The target was a ferritin-like domain-containing protein from Bacteroidota.

Target sequence: MKNLEELFEHQLQDLYSAESQLVKALPKMVENANDAKLKKAFEDHLEETKEHKTRLEEICKELKIDPKEETCKAMQGLVKEASDFMKEVKDKEVLDAGIIAEAQRVEHYEISGYGTAVRYAKELGHKDIAKKLQKTLDEEYNADKVLNDLAEKRLNRKAK

Starting antibody Fv, numbered sequentially along each chain: VH: QVQLVQSGAEVKKPGASVKVSCKASGYTFTGYYPNWVRQAPGQGLEWMGEITSFSGNTYYDEKFQGRVTMTRDTSISTAYMELSRLRSDDTAVYYCARRKLSFTSGMDYWGQGTTVTVSS VL: DIQMTQSPSFLSASVGDRVTITCRASQSISNYLAWYQQKPEKAPKRLIYKASTLDSGVPSRFSGSGSGTEFTLTISSLQPEDFATYYCQQSDLTTRTFGQGTKLEIK

In silico complex, binder last:
Amino acid sequence: MKNLEELFEHQLQDLYSAESQLVKALPKMVENANDAKLKKAFEDHLEETKEHKTRLEEICKELKIDPKEETCKAMQGLVKEASDFMKEVKDKEVLDAGIIAEAQRVEHYEISGYGTAVRYAKELGHKDIAKKLQKTLDEEYNADKVLNDLAEKRLNRKAK
Amino acid sequence: QVQLVQSGAEVKKPGASVKVSCKASGYTFTGYYPNWVRQAPGQGLEWMGEITSFSGNTYYDEKFQGRVTMTRDTSISTAYMELSRLRSDDTAVYYCARRKLSFTSGMDYWGQGTTVTVSS
Amino acid sequence: DIQMTQSPSFLSASVGDRVTITCRASQSISNYLAWYQQKPEKAPKRLIYKASTLDSGVPSRFSGSGSGTEFTLTISSLQPEDFATYYCQQSDLTTRTFGQGTKLEIK
Repeated sequence: MKNLEELFEHQLQDLYSAESQLVKALPKMVENANDAKLKKAFEDHLEETKEHKTRLEEICKELKIDPKEETCKAMQGLVKEASDFMKEVKDKEVLDAGIIAEAQRVEHYEISGYGTAVRYAKELGHKDIAKKLQKTLDEEYNADKVLNDLAEKRLNRKAK
Repeated sequence: QVQLVQSGAEVKKPGASVKVSCKASGYTFTGYYPNWVRQAPGQGLEWMGEITSFSGNTYYDEKFQGRVTMTRDTSISTAYMELSRLRSDDTAVYYCARRKLSFTSGMDYWGQGTTVTVSS
Repeated sequence: DIQMTQSPSFLSASVGDRVTITCRASQSISNYLAWYQQKPEKAPKRLIYKASTLDSGVPSRFSGSGSGTEFTLTISSLQPEDFATYYCQQSDLTTRTFGQGTKLEIK
């Protein structure tokens, strides 16, 4: 990478790989979640992630770059950890708690990635693209808040 | 310009079914969940259910479970609500509205409403 | 499952008044609350979401506050166009519930 523009393009390609991997992983998380509200949260986020992926395709088309050039190794690791956890844990309450924890790590990876992409888009003068990326960043923050609220309700339930 | 345009008024007899359409324009249809809300004359708002735009999964209020069917056609950006075994107390204005995929937002745009009258 | 209770059900006020409408949830809903305005023969219009975030184009005289079980909508200086029915609406992940409404009329 020779300049900020190439670094930005790499960030978009990394995020596209991450979103593509999440589209494939989220159905399994829906299946393994036991709490009905947790299932719905993952189902909603799956629909959201499909839109995020489509939004990245539109951005890449506008910038004339191939979104599929890179593979996000970090997301591979996160998805693998979540998958292994879901295979190993049998207790429904432990499984739901752990799935929330794994999902929040995923969200924070995306929050970091989209936050960086927004900053680069602004510095490069891609004002409309920055708005599109900011919309996704806001949606990732909201997904994390939803998971946080679900974790808090589970803690209250256990304390009773 | 965001728009939700609903099908026209319907007059039905008890026992019949009604199917209301809601055509979306000015936004990415799969980025929002269609919702249906009704309002009987002089009454408040009553949420009926929602459908996910990508997958077509449905979530119905218990009151309507078994009588309501929500569908969508993403190729024409249109949502549908069908209510069966109509009763006189189903007389209402039926609204479609959109919600962001995140459940934390309410419904930011609404259709004009479709009046359904159920009388013998 | 979650019940939303608005108060008052009916409010009479004059142009320029400060008015407050209260919405109470039967259990904590965090900030998952929206406020709507509905004028006669019209669809509802969202004013506020996430309890306190103003929609684009909504006048700054409207404000929302609260979290958990108690929420308020405030109009700081009532204008003629603000006479309408107001609804709160909670979002549970699986359900949505409206309050019964507050009709705001001119005195």

All structures and effects on binding were computed rather than measured.

In the first design, heavy p.Leu101Phe + light p.Asn31Asp, predicted binding went up sharply. The larger Phe101 kept leucine's contacts with target Glu47 and Glu48 and also reached Glu51. Asp31 turned a glancing contact with target Lys145 into a salt bridge. Either mutation could explain the gain, and both entered the working design.

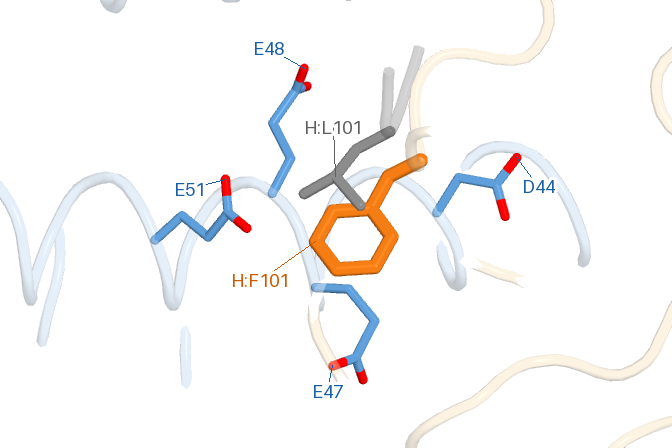
Heavy p.Leu101Phe is shown with the old side chain in gray, the new in orange, and target Asp44, Glu47, Glu48 and Glu51 in blue. Only one of the repeated predictions is pictured each time, with dashes for its possible hydrogen bonds; some don't hold up in repeat predictions, and the text doesn't count them.

Relative to the working design, heavy p.Tyr59Arg + light p.Leu93Phe was predicted to strongly disfavor complex formation. Tyr59 had rested against target Lys40 and hydrogen-bonded to Glu43, while Leu93 had nestled among target Lys37, Ala41, Leu150 and their neighbors. The variant could not be placed reliably, leaving the cause uncertain.

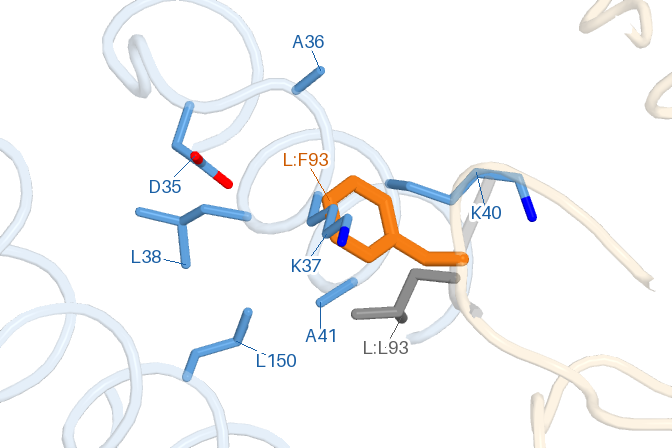
Light p.Leu93Phe is overlaid on the earlier pose, near target Lys37, Lys40, Ala41 and Leu150.

What heavy p.Phe101Tyr + light p.Asp92Trp did to modelled binding was weaken it greatly. Tryptophan could not retain the salt bridge from Asp92 to target Lys37, and tyrosine added a hydroxyl to a ring already lying against the target. Without a dependable pose, both explanations remained conjecture.

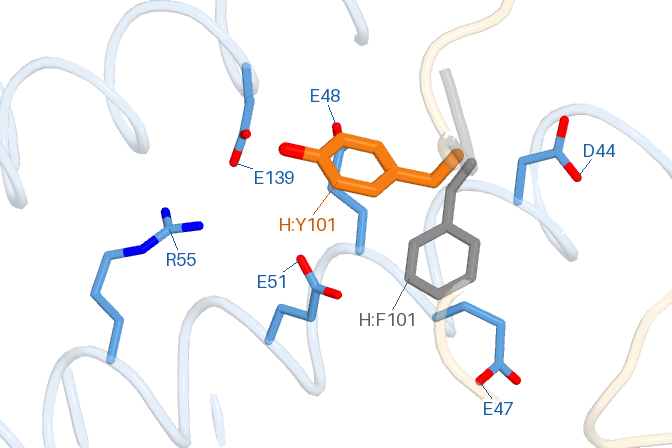
Heavy p.Phe101Tyr is overlaid on the earlier pose, near target Asp44, Glu47, Glu48 and Glu51.

Heavy p.Thr104Tyr boosted predicted binding and was kept. Threonine had only grazed target Asn142, whereas tyrosine hydrogen-bonded to target Asp44 and lay against both Asp44 and Val146. A long ring with a polar tip apparently suited this partly acidic, partly hydrophobic patch. Nearby, heavy Ser102 gained a hydrogen bond to target Glu48.

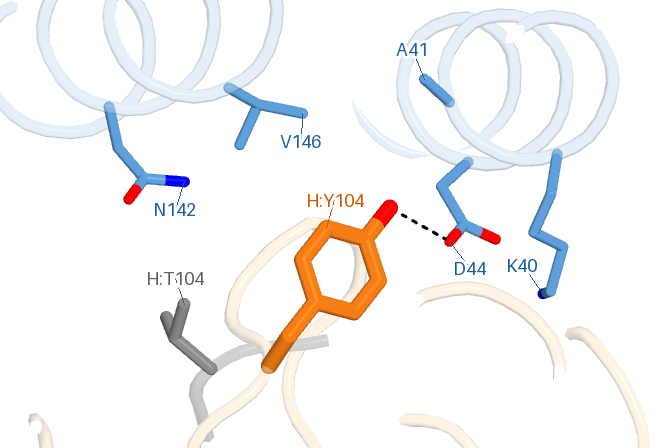
Heavy p.Thr104Tyr is shown with target Asp44, Asn142 and Val146.

With heavy p.Thr52Leu + heavy p.Phe103Leu, computed binding stayed about level. Position 52 shifted from target Glu47 to Glu43, and its loop lost hydrogen bonds to Glu47. Leu103 gave up phenylalanine's contacts with target Glu139 and Asn142. These interactions seemed dispensable or compensated, and the working design was unchanged.

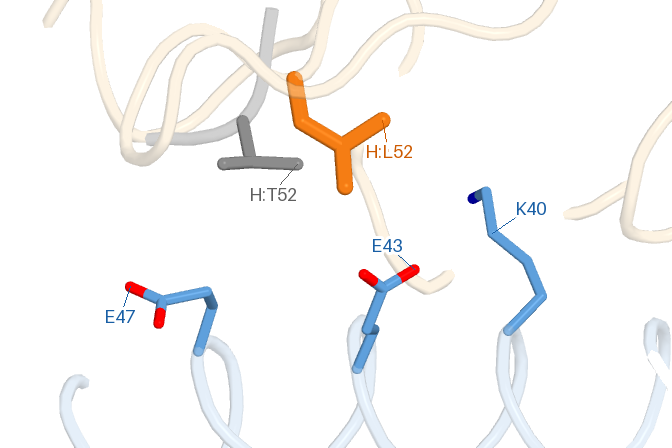
Heavy p.Thr52Leu is shown with target Lys40, Glu43 and Glu47.

Compared with the working design, heavy p.Ser53Arg + heavy p.Phe101Gly was predicted to make complex formation much less favorable. Arg53 added a salt bridge to target Glu51, but glycine surrendered the ring's packing along target Glu47, Glu48 and Glu51. That loss, perhaps with added flexibility in CDR-H3, probably outweighed the new charge pair.

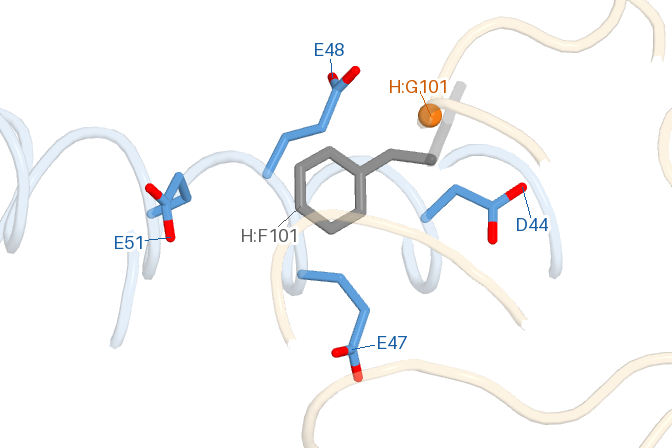
Heavy p.Phe101Gly is shown with target Asp44, Glu47, Glu48 and Glu51.

The effect of heavy p.Phe101Tyr + heavy p.Tyr104Lys was to weaken predicted binding severely. Tyr101 no longer reached target Glu51. Lys104 abandoned target Asp44 and Val146 and sat near target Lys153, so repulsion may have compounded the lost packing and hydrogen bond.

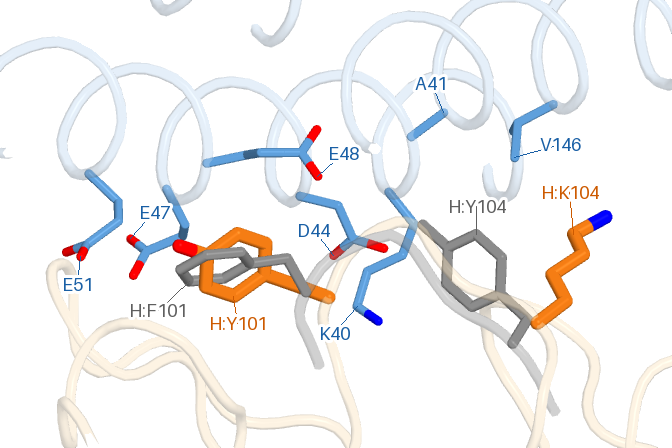
Heavy p.Phe101Tyr + heavy p.Tyr104Lys is shown with target Asp44, Glu47, Glu48, Glu51 and Val146.

Heavy p.Thr28Asn + heavy p.Ser55Arg reduced modelled binding. Position 28 had little contact with the target in either form. Arg55 made a salt bridge to target Glu43, but serine's hydrogen bonds to target Glu47 disappeared, as did neighboring contacts with that residue. Similar losses had been tolerated earlier, so the contacts did not fully explain the decline.

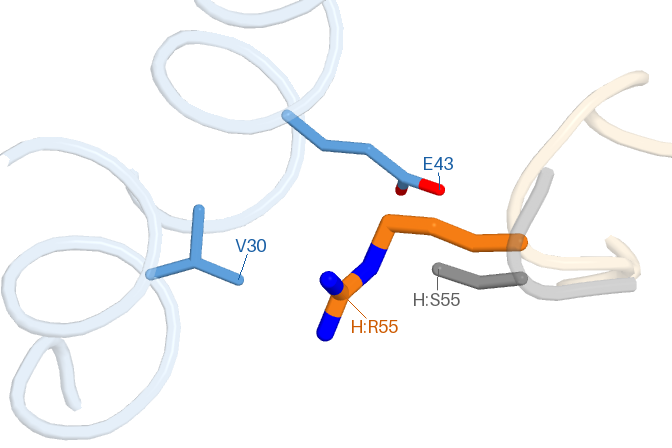
Heavy p.Ser55Arg is shown near target Val30 and Glu43, with the old binder overlaid on the new pose.

With heavy p.Tyr59Asn + heavy p.Tyr104Pro, predicted binding fell steeply. The design removed two rings that had supplied packing and hydrogen bonds to target Glu43 and Asp44, respectively. Proline may also have distorted CDR-H3, although no trustworthy pose emerged to show this.

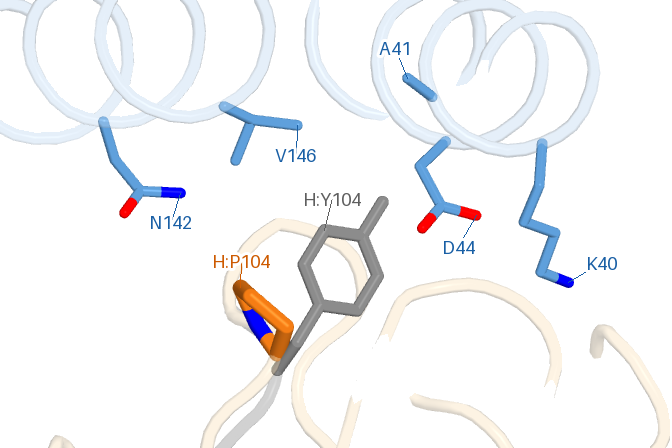
Heavy p.Tyr104Pro is shown with target Asp44, Asn142 and Val146.

Relative to the working design, heavy p.Asn57Arg + light p.Thr94Ile was predicted to favor complex formation. Where asparagine had scarcely reached target Glu43, arginine lay against it and formed a salt bridge. Ile94 kept threonine's contacts with target Lys37 and Lys40 and added Ala36, plausibly because a nonpolar side chain suits alanine and the hydrocarbon stems of lysines. Both mutations were carried forward, their separate contributions unknown.

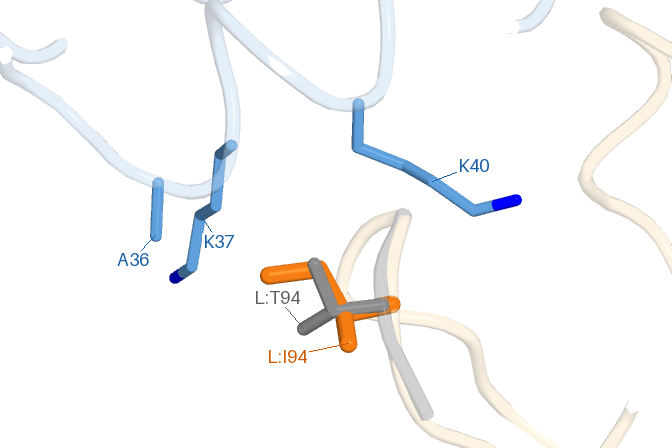
Light p.Thr94Ile is shown with target Ala36, Lys37 and Lys40.

What heavy p.Phe101Tyr + light p.Asp31Asn did to computed binding was weaken it greatly. Tyr101 lost contact with target Asp44, and the neutral Asn31 forfeited the salt bridge to target Lys145. Every design containing Tyr101 had fared poorly, but always with a second mutation, so the hydroxyl alone could not be blamed.

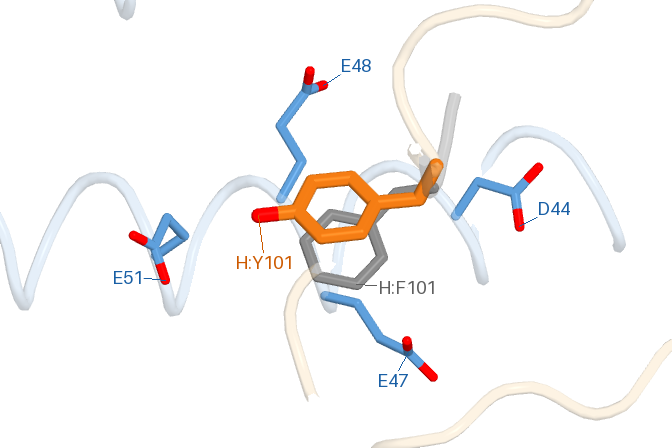
Heavy p.Phe101Tyr is shown with target Asp44, Glu47, Glu48 and Glu51.

Heavy p.Ser102Tyr + light p.Ser30Val lowered predicted binding. Tyr102 spread across target Ala41, Asp44, His45, Asn142, Ala143 and Val146 but lost serine's hydrogen bond to Glu48. Val30 merely touched target Asp149, where serine had hydrogen-bonded to both Lys145 and Asp149. The added packing apparently did not repay the loss of polar partners for these charged groups.

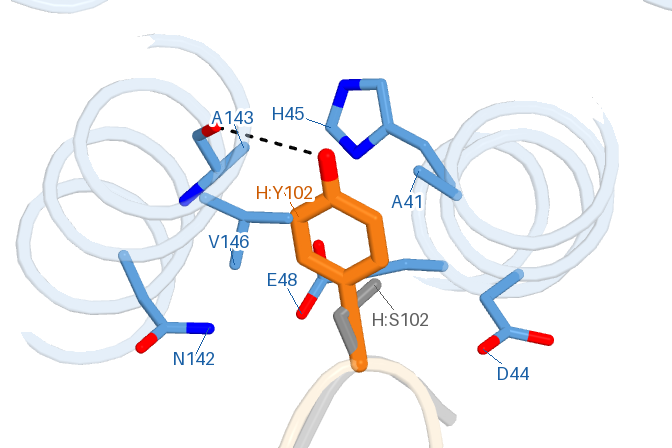
Heavy p.Ser102Tyr is shown with target Asp44, His45, Glu48, Asn142 and Val146.

With heavy p.Lys100Tyr, modelled binding went down. Tyrosine leaned on target Lys135 and hydrogen-bonded to Glu139, but lysine's salt bridge to target Glu51 was gone. Adjacent heavy Phe101 also lost contact with target Asp44 and Glu47, suggesting that lysine both supplied a useful charge and helped position the loop.

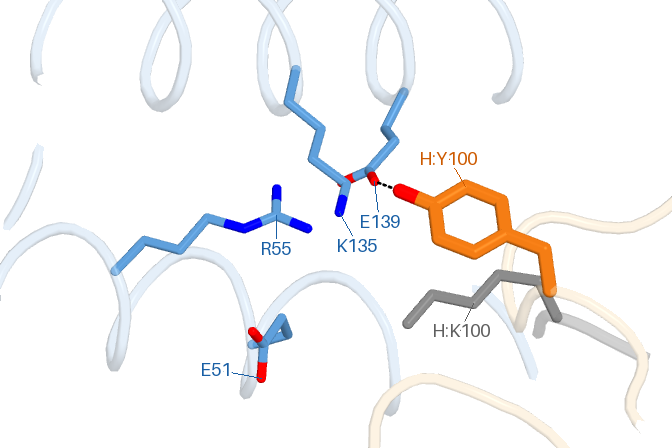
Heavy p.Lys100Tyr is shown with target Glu51, Lys135 and Glu139.

Against the working design, heavy p.Tyr104Phe + light p.Ile94Asp was predicted to strongly disfavor complex formation. Lacking the hydroxyl, Phe104 lost the hydrogen bond to target Asp44 and moved to Asn142 and Lys145, while its loop lost polar links to target Glu48 and Glu51. Asp94 traded isoleucine's packing for a faint contact with target Lys40. Either mutation could have driven the decline.

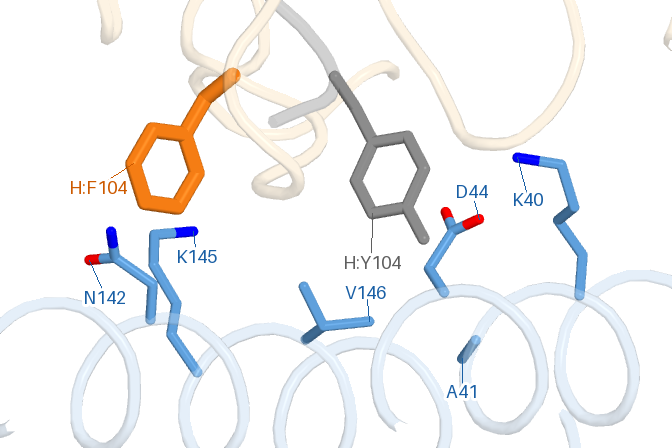
Heavy p.Tyr104Phe is shown with target Asp44, Asn142, Lys145 and Val146.

The best design overall carried heavy p.Asn57Arg + heavy p.Leu101Phe + heavy p.Thr104Tyr + light p.Asn31Asp + light p.Thr94Ile. Its interface was modelled with confidence, and its predicted binding was far better than at the start.

Its sequence was: VH: QVQLVQSGAEVKKPGASVKVSCKASGYTFTGYYPNWVRQAPGQGLEWMGEITSFSGRTYYDEKFQGRVTMTRDTSISTAYMELSRLRSDDTAVYYCARRKFSFYSGMDYWGQGTTVTVSS VL: DIQMTQSPSFLSASVGDRVTITCRASQSISDYLAWYQQKPEKAPKRLIYKASTLDSGVPSRFSGSGSGTEFTLTISSLQPEDFATYYCQQSDLITRTFGQGTKLEIK

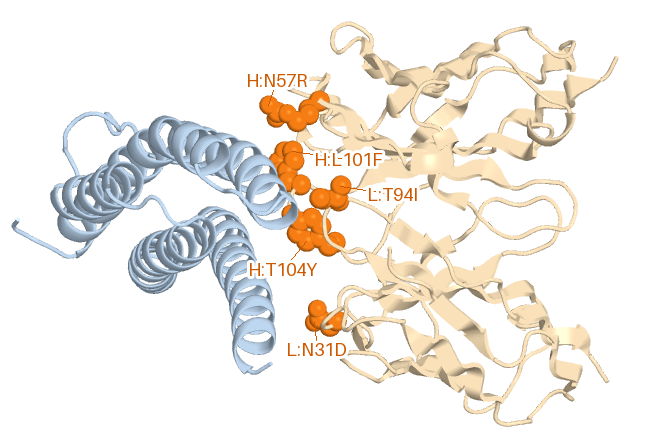
The whole complex is shown with the target in pale blue, the binder in pale orange, and side chains changed from the start as orange spheres.

The predictions favored a binder that matched both the acidic and basic parts of this helical surface. Heavy Arg57, Arg99 and Lys100 paired with target Glu43, Asp44 and Glu51, while heavy Glu50 and light Asp31 paired with target Lys40 and Lys145.

For packing, they favored phenylalanine at heavy 101 along the target's glutamates, tyrosine at heavy 104 spanning target Asp44 and Val146, and aliphatic side chains at light 93 and 94 beside target Lys37. Hydroxyl-bearing residues at heavy 33, 59 and 102 and light 30 and 32 supplied further hydrogen bonds.

Only heavy Tyr104 and Lys100 were supported by single mutations. Within that limit, the predictions argued against replacing the rings at heavy 59, 101 and 104, placing an acid at light 94, or trading established salt bridges and hydrogen bonds for bulk.